# Side-chain substitutions in a nanobody modelled against a SPOR domain-containing protein

The site on this SPOR domain-containing protein from Bacteroidota mixes nonpolar residues, including leucine, cysteine and alanine, with polar asparagine, glutamine, threonine and aspartate. A binder has to cover the nonpolar surface without stranding polar groups that would otherwise hydrogen-bond to water. All structures and outcomes reported here were computed, not measured.

Target sequence: MAKIAVKTYKEAVEATPDVKNCFQAGLSGLGTNSTKVNAVNTRLFNGSVNIDLCTATKYANENRWDYSFGYNDKAYFIEVHPANTSEVDVVIKKLQWLKNWLSSQAPELNKIKAQTPYYWIQSGKGAILPGSNQARKVAQAGIKPMPSLRLS

Starting nanobody (VHH): QVQLVESGGGLVQAGGSLRLSCAASGNISGFILFGWYRQTPGSQRELVATILMVNGKAAGNTNYVDSVKGRFTISGDNAKNTVYLQMSSLKPEDTAVYYCNLRAQAPGRPRYYNYWGQGTQVTVSS

Predicted complex (target, then binder):
């Protein structure tokens, strides 16, 4: 069996045809949403990609995910989205799109994803109604919304 | 803000070629999606082609409507915020007003600024 080499975040992005030309240094791919992601050691950020815009030409009518970034050579995937109860179904559809896209079109990014790679960062003060069917969907999907993400 | 200026339209015989240009003025950074759309009287604007520009450079991510694949090519000028549509093997059904569109990341809602040019007429005679 041939040994499978582990790629850096930048190499994994560049090996993914849909996003290969979209690598940005640090958190620049998140634009103004870069302030929603922080870390204990910011030197460990490996770069970022605006997945939504970068894949918009090929997947115009699909529920595309927002962003990816690298931290400590692992891939993370974040969605910045309002956290009202009515938004849960849309975010779940975006997560399903992302998982399908990773497995079919971005295998090198998929190989280096973190142990907990998917995050919903809320873009407002909304909250999901406790005990609702939507709260159950979020729990089953493992993506409880949070106001910001800080990496250790 | 951002202004879009189209040029290159005109009258051409079927089978001929035209090159449309769209220059964006203003400070545009980050991720920018350029598009060409076309419209005939009484119809909605229809997508023709898109190209992704990253930090003023063409990223190579392109998309085309099926009716123009193989005949039209969208490209960007890496030194300028300018996008081109090279149209060849033109047909009378390509006759339309062609509009440049730019989507740029915005800090609020909507999540993207959406800019349109004034349009340039393309007329393909038989």
């Amino acid at each position: 069996m041939a040994k499978i080499a582990v790629k850096t975040y930048k190499e994994a992005v560049e090996a993914t045809p849909d996003v290969k030309n979209c690598f940005q240094a640090g958190l620049s791919g998140l634009g103004t949403n870069s302030t929603k992601v922080n870390a204990v050691n910011t030197r460990l950020f490996n770069g970022s990609v605006n997945i939504d815009l970068c894949t918009a030409t090929k997947y115009a009518n699909e529920n595309r995910w927002d962003y990816s970034f690298g931290y400590n050579d692992k891939a993370y995937f974040i969605e910045v989205h309002p956290a009202n109860t009515s938004e849960v179904d849309v975010v779940i559809k975006k997560l399903q799109w992302l998982k399908n896209w990773l497995s079919s079109q971005a295998p090198e990014l998929n190989k280096i994803k973190a142990q907990t790679p998917y995050y919903w960062i809320q873009s407002g003060k909304g909250a999901i109604l406790p005990g609702s069917n939507q709260a159950r969907k979020v729990a089953q999907a493992g993506i409880k919304p949070m106001p910001s993400l800080r990496l250790s | 803000q951002v202004q879009l200026v189209e040029s290159g339209g005109g009258l051409v015989q079927a089978g001929g070629s035209l090159r449309l240009s769209c220059a964006a003025s203003g400070n545009i950074s980050g991720f920018i999606l350029f598009g060409w759309y076309r419209q005939t009287p009484g119809s909605q604007r229809e997508l023709v082609a898109t190209i992704l520009m990253v930090n003023g450079k063409a990223a190579g991510n392109t998309n085309y409507v099926d009716s123009v694949k193989g005949r039209f090519t969208i490209s960007g000028d890496n030194a300028k915020n300018t996008v081109y549509l090279q149209m060849s093997s033109l047909k009378p059904e390509d006759t339309a007003v062609y509009y440049c569109n730019l989507r740029a990341q915005a800090p609020g809602r909507p999540r993207y600024y959406n800019y349109w040019g004034q349009g340039t007429q393309v007329t393909v005679s038989s």

Residues are numbered sequentially along each chain, not by an antibody scheme. In the starting model, the binder's Phe31 (CDR1) and Leu52 (CDR2) lay against target Leu53 and its neighbours. The binder's Asn55 hydrogen-bonded to target Gln24, while CDR3 reached target Asn50, Asp52, Asp66, Tyr67 and Pro82. Each candidate carried one binder mutation and was compared with the reference, the best design up to that point.

## Val54Ile

The binder's Val54, in CDR2, only grazed target Asn21 and Gln24. With isoleucine in its place, predicted affinity increased, and the candidate became the reference. Ile54 packed against target Cys22. Isoleucine keeps valine's branched, nonpolar character and adds one carbon, which probably supplied the reach needed to close a small gap.

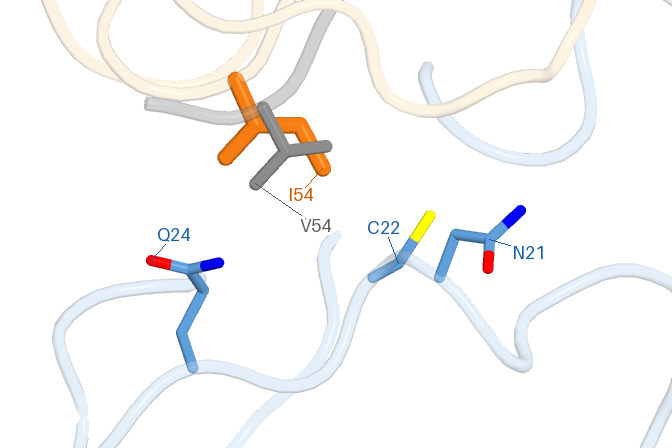
Val54Ile beside target Asn21, Cys22 and Gln24, with the old side chain in gray, the new one in orange and target residues in blue. Here and below, any dashes link polar atoms that lie close in one sampled model; the text counts only contacts that most of the models share.

## Leu52Pro

Proline replaced the binder's Leu52, a CDR2 residue resting on target Leu53 and Cys54. The mutation was predicted to be severely damaging, and the nanobody could no longer be placed reliably. Proline lacks both leucine's reach and a backbone NH, so it may have removed nonpolar contact and distorted the local strand together.

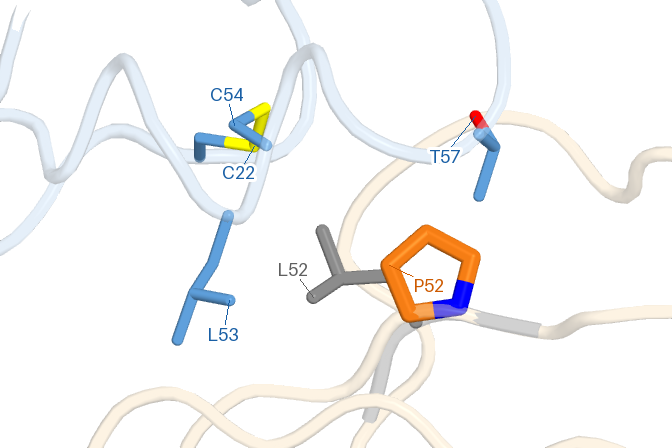
Leu52Pro laid onto the reference pose, with target Cys22, Leu53, Cys54 and Thr57.

## Leu33Pro

In CDR1, the binder's Leu33 made only glancing contact with target Leu53, Ala56 and Thr57. The proline candidate underperformed by a wide margin in silico and yielded no dependable binding geometry. So light a contact hardly accounted for the loss. Leucine may have supported the neighbouring binding loops, or proline may have forced an unsuitable backbone shape.

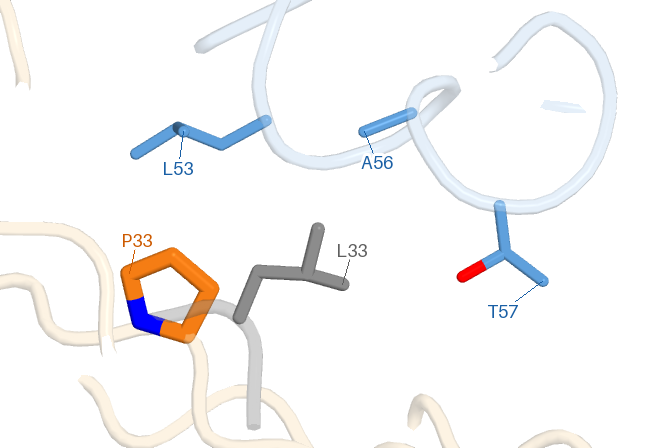
Leu33Pro with target Leu53, Ala56 and Thr57.

## Phe31Ile

The binder's Phe31, which lay across target Cys22, Gln24, Asn50 and Leu53, was changed to isoleucine. Predicted affinity fell sharply, and the arrangement of the complex became uncertain. Isoleucine is hydrophobic too, but it is shorter and branches close to the backbone, and it probably could not cover the surface spanned by the flat ring.

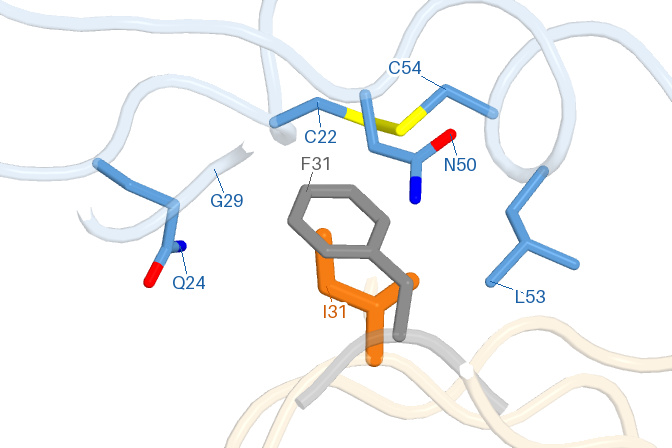
Phe31Ile among target Cys22, Gln24, Gly29, Asn50, Leu53 and Cys54.

## Asn55Arg

Arginine was substituted for the binder's Asn55, the CDR2 residue hydrogen-bonded to target Gln24. This was predicted to destabilize the complex greatly, and no credible pose emerged. A short, neutral amide can donate and accept hydrogen bonds with glutamine at close range. The long, charged arginine probably could not reproduce that geometry.

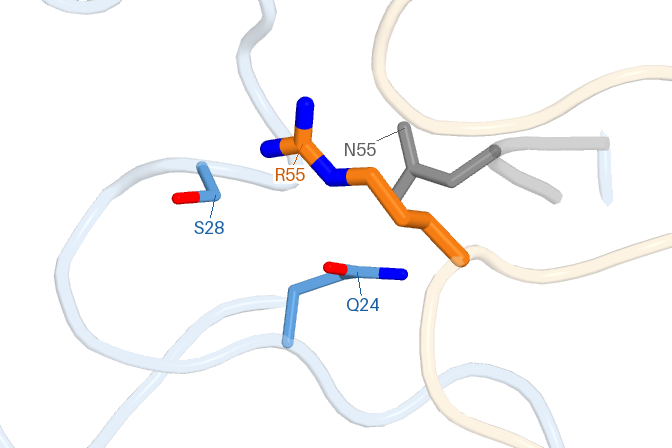
Asn55Arg near target Gln24 and Ser28.

## Phe31Leu

This candidate placed leucine at binder position 31, where phenylalanine contacted target Cys22, Gln24, Asn50 and Leu53. Predicted affinity decreased, and the reference was retained.

Leu31 still packed against target Asn50 and Leu53, but no longer against Cys22 or Gln24. Binder Ile54 also lost its packing on target Cys22, and binder Asn55 its hydrogen bond to target Gln24. A new hydrogen bond from binder Gln105 to the backbone of target Leu30 evidently did not compensate. Leucine seemed to replace part of the ring, more effectively than isoleucine, while leaving the adjacent CDR2 contacts unsupported.

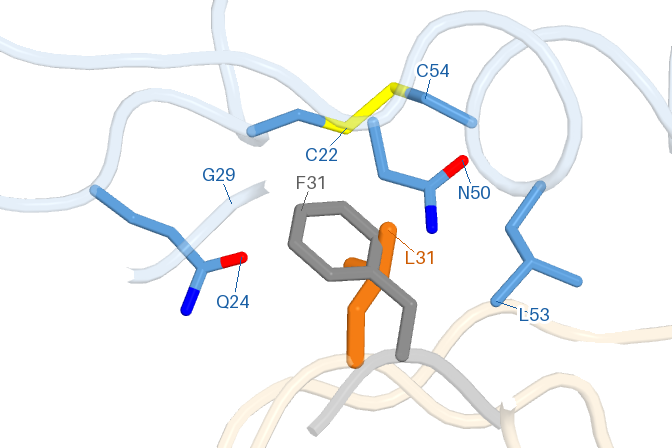
Phe31Leu with target Cys22, Gln24, Gly29, Asn50, Leu53 and Cys54.

## Leu52Phe

The binder's Leu52, packed against target Leu53 and Cys54, was enlarged to phenylalanine. The candidate heavily underperformed the reference in silico, and its position on the target was unresolved. The rigid ring may have been too bulky for the space. Together with the proline result, this suggested that the position depended on leucine's size and shape as well as its nonpolar character.

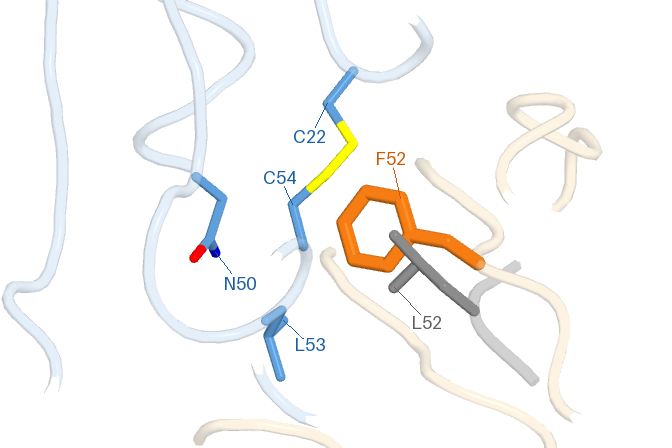
Leu52Phe beside target Cys22, Asn50, Leu53 and Cys54.

## Leu33Ala

Alanine replaced the binder's Leu33, which brushed target Leu53, Ala56 and Thr57. A large fall in affinity was predicted, with no trustworthy model of the complex. Alanine does not restrict the backbone as proline does, so the simplest explanation for both results was the loss of leucine's bulk. That bulk may have braced the binder's own surface.

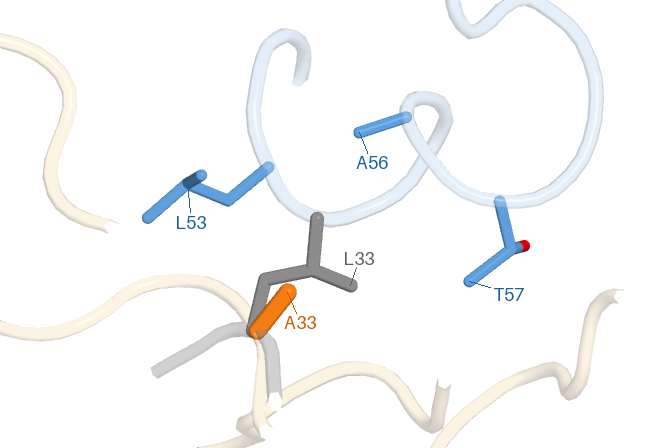
Leu33Ala superimposed on the reference pose, with target Leu53, Ala56 and Thr57.

## Pro107Leu

The binder's Pro107 sat in CDR3, just within reach of target Thr32. Mutation to leucine was predicted to be highly damaging and left the binding mode undefined. The faint contact did not explain this. Proline restricts backbone rotation and may have held CDR3 in a suitable shape, although crowding by leucine was also possible.

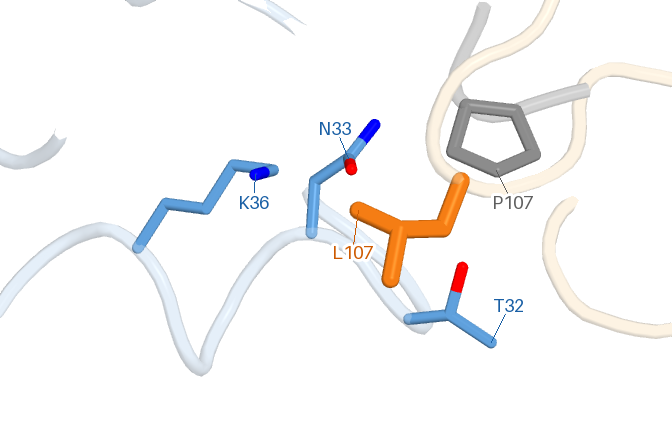
Pro107Leu near target Thr32, Asn33 and Lys36.

## Ile54Gln

Glutamine was introduced at binder position 54, where isoleucine packed on target Cys22. Predicted affinity dropped steeply, and the nanobody had no well-supported placement. A polar amide against cysteine would give up water without an obvious replacement partner. Valine, isoleucine and glutamine together pointed to a preference for a branched, nonpolar side chain long enough to reach the target.

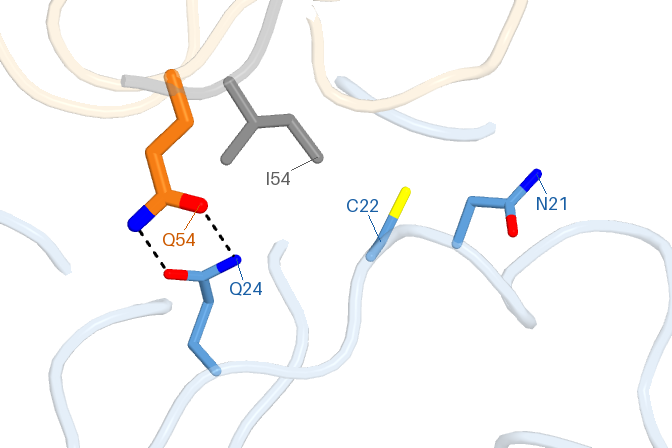
Ile54Gln with target Asn21, Cys22 and Gln24.

## Tyr112Lys

The binder's Tyr112, in CDR3, hydrogen-bonded to target Asp52 and packed against target Leu53. Its replacement by lysine was predicted to be tolerated, with essentially no change, and the reference kept tyrosine. Lys112 formed no persistent contact with the target, even with acidic residues nearby. The tyrosine's interactions therefore appeared to contribute little net stability in this design.

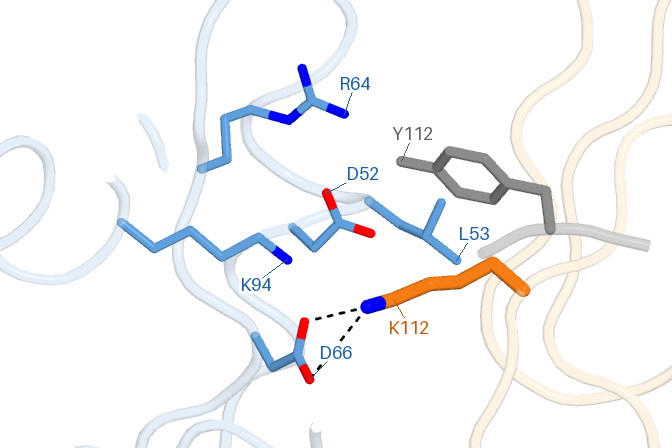
Tyr112Lys with target Asp52, Leu53, Arg64, Asp66 and Lys94.

## Arg103Tyr

Tyrosine replaced the binder's Arg103, a CDR3 residue with no lasting target contact. The candidate outperformed the reference in silico and succeeded it, now carrying Ile54 and Tyr103. The new ring packed against target Leu53, which binder Phe31 and Leu52 already contacted. The gain probably came from covering more of this leucine, and perhaps from removing an unpaired charge beside it.

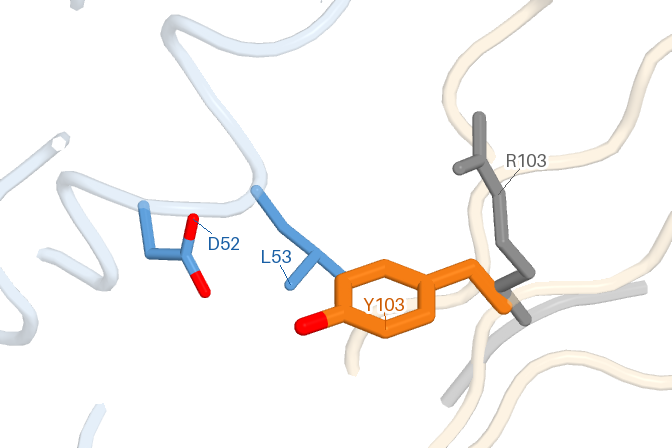
Arg103Tyr beside target Asp52 and Leu53.

## Phe31Ser

In the updated reference, binder Phe31 still rested on target Cys22, Gln24, Asn50 and Leu53. Serine at this position was predicted to destabilize the complex severely.

Ser31 kept only marginal contact with target Leu53, and the nanobody shifted. Hydrogen bonds were lost between binder Asn55 and target Gln24, the binder Ala59 backbone and target Asn21, and binder Asn61 and the target Cys54 backbone. Binder Ile54 and Asn61 instead gained packing on target Gln24 and Asn21, respectively. As with leucine, the disruption spread beyond the mutated residue, suggesting that the ring helped align the surrounding interface.

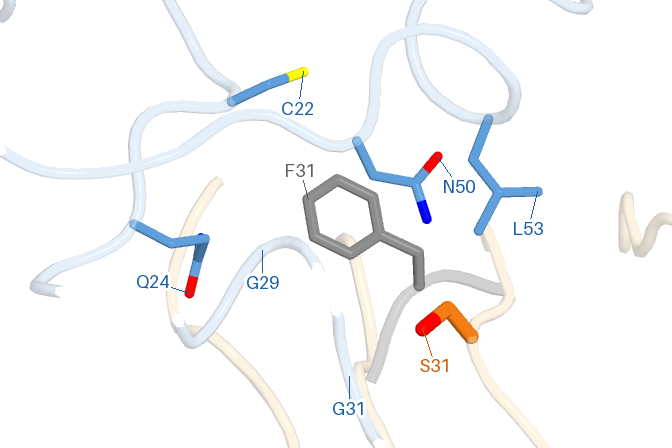
Phe31Ser among target Cys22, Gln24, Gly29, Gly31, Asn50 and Leu53.

## Arg111Trp

The binder's Arg111, in CDR3, had formed a salt bridge with target Asp66 in the starting model, but in the current reference it merely skimmed target Pro82. Predicted affinity decreased when it became tryptophan, and the mutation was not kept. Trp111 found no stable partner on the target. The contacts offered little explanation, though a large, rigid ring left exposed may have disturbed the loop.

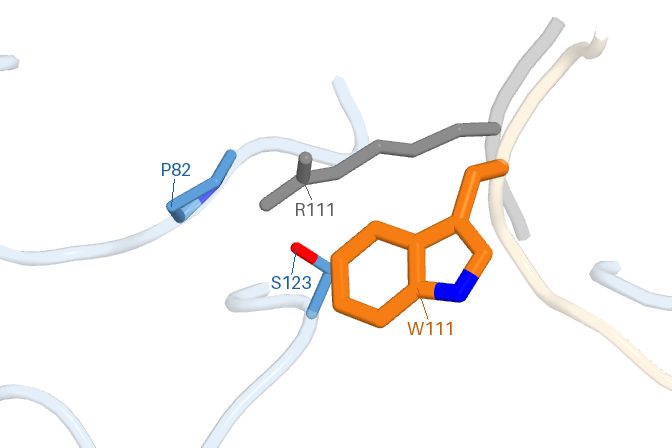
Arg111Trp near target Pro82 and Ser123.

## Thr50Gln

The binder's Thr50, in CDR2, lay at the edge of contact with target Thr57. Glutamine was predicted to be advantageous and joined Ile54 and Tyr103 in a new reference.

Gln50 itself touched target Thr57 just as lightly. Elsewhere, binder Leu33 now packed against target Leu53 and Ala56, while binder Asn63 lost a hydrogen bond to the target Thr57 backbone. The benefit was probably indirect, with the longer side chain adjusting how neighbouring residues met the target helix.

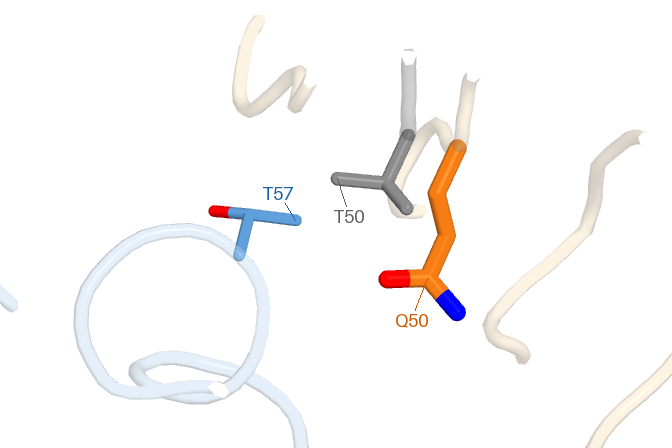
Thr50Gln beside target Thr57.

## Arg111Met

Methionine replaced the binder's Arg111, which by then had no consistent target contact. Predicted affinity was about unchanged, so the reference stood. Met111 lightly touched target Val80, Pro82 and Ser123, and binder Leu33 lost its packing on target Leu53 and Ala56. These changes may have offset each other, or neither may have mattered much. The positive charge appeared dispensable, and a flexible chain seemed easier to accommodate than tryptophan.

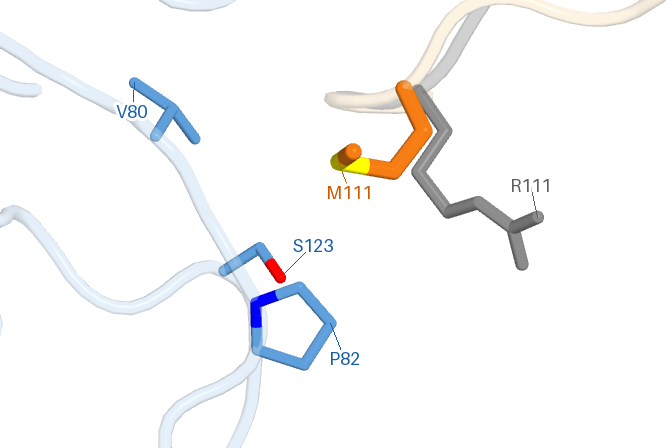
Arg111Met with target Val80, Pro82 and Ser123.

## The resulting design

The best design combined Thr50Gln, Val54Ile and Arg103Tyr. It far outperformed the starting nanobody in silico, and its interface was modelled with confidence.

Final sequence: QVQLVESGGGLVQAGGSLRLSCAASGNISGFILFGWYRQTPGSQRELVAQILMINGKAAGNTNYVDSVKGRFTISGDNAKNTVYLQMSSLKPEDTAVYYCNLYAQAPGRPRYYNYWGQGTQVTVSS

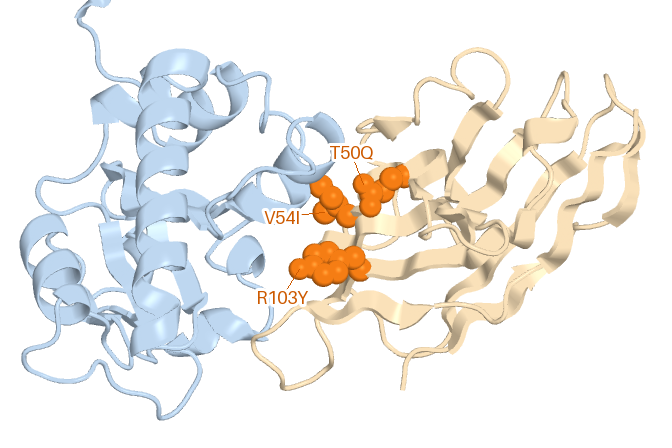
The final complex, with the target in pale blue, the binder in pale orange and side chains that differ from the start as orange spheres.

## What the predictions favored

The predictions favored close nonpolar packing around target Leu53 and Cys22. On the binder, this meant an aromatic ring at position 31, leucine at 33 and 52, isoleucine at 54 and tyrosine at 103. Shape appeared to matter as much as hydrophobicity, since neither aliphatic replacement matched Phe31 and phenylalanine could not stand in for Leu52.

Around that core, the models favored the binder's short amide Asn55 facing target Gln24, along with Gln50 and Pro107, whose roles were probably indirect. Binder Ala59, Asn61, Gln105, Arg109 and Pro110 supplied further hydrogen bonds to target Asn21, Cys54, Thr32 and Asn33, but were never varied. Binder positions 111 and 112 were more permissive, accepting methionine and lysine without predicted gain.

The predictions argued against shrinking binder residues 31 or 33, placing proline at 33 or 52, and introducing a polar amide at 54, arginine at 55 or tryptophan at 111. They also cautioned against treating light contact as freedom to mutate, because the tested replacements of binder Leu33 and Pro107 all carried large predicted penalties.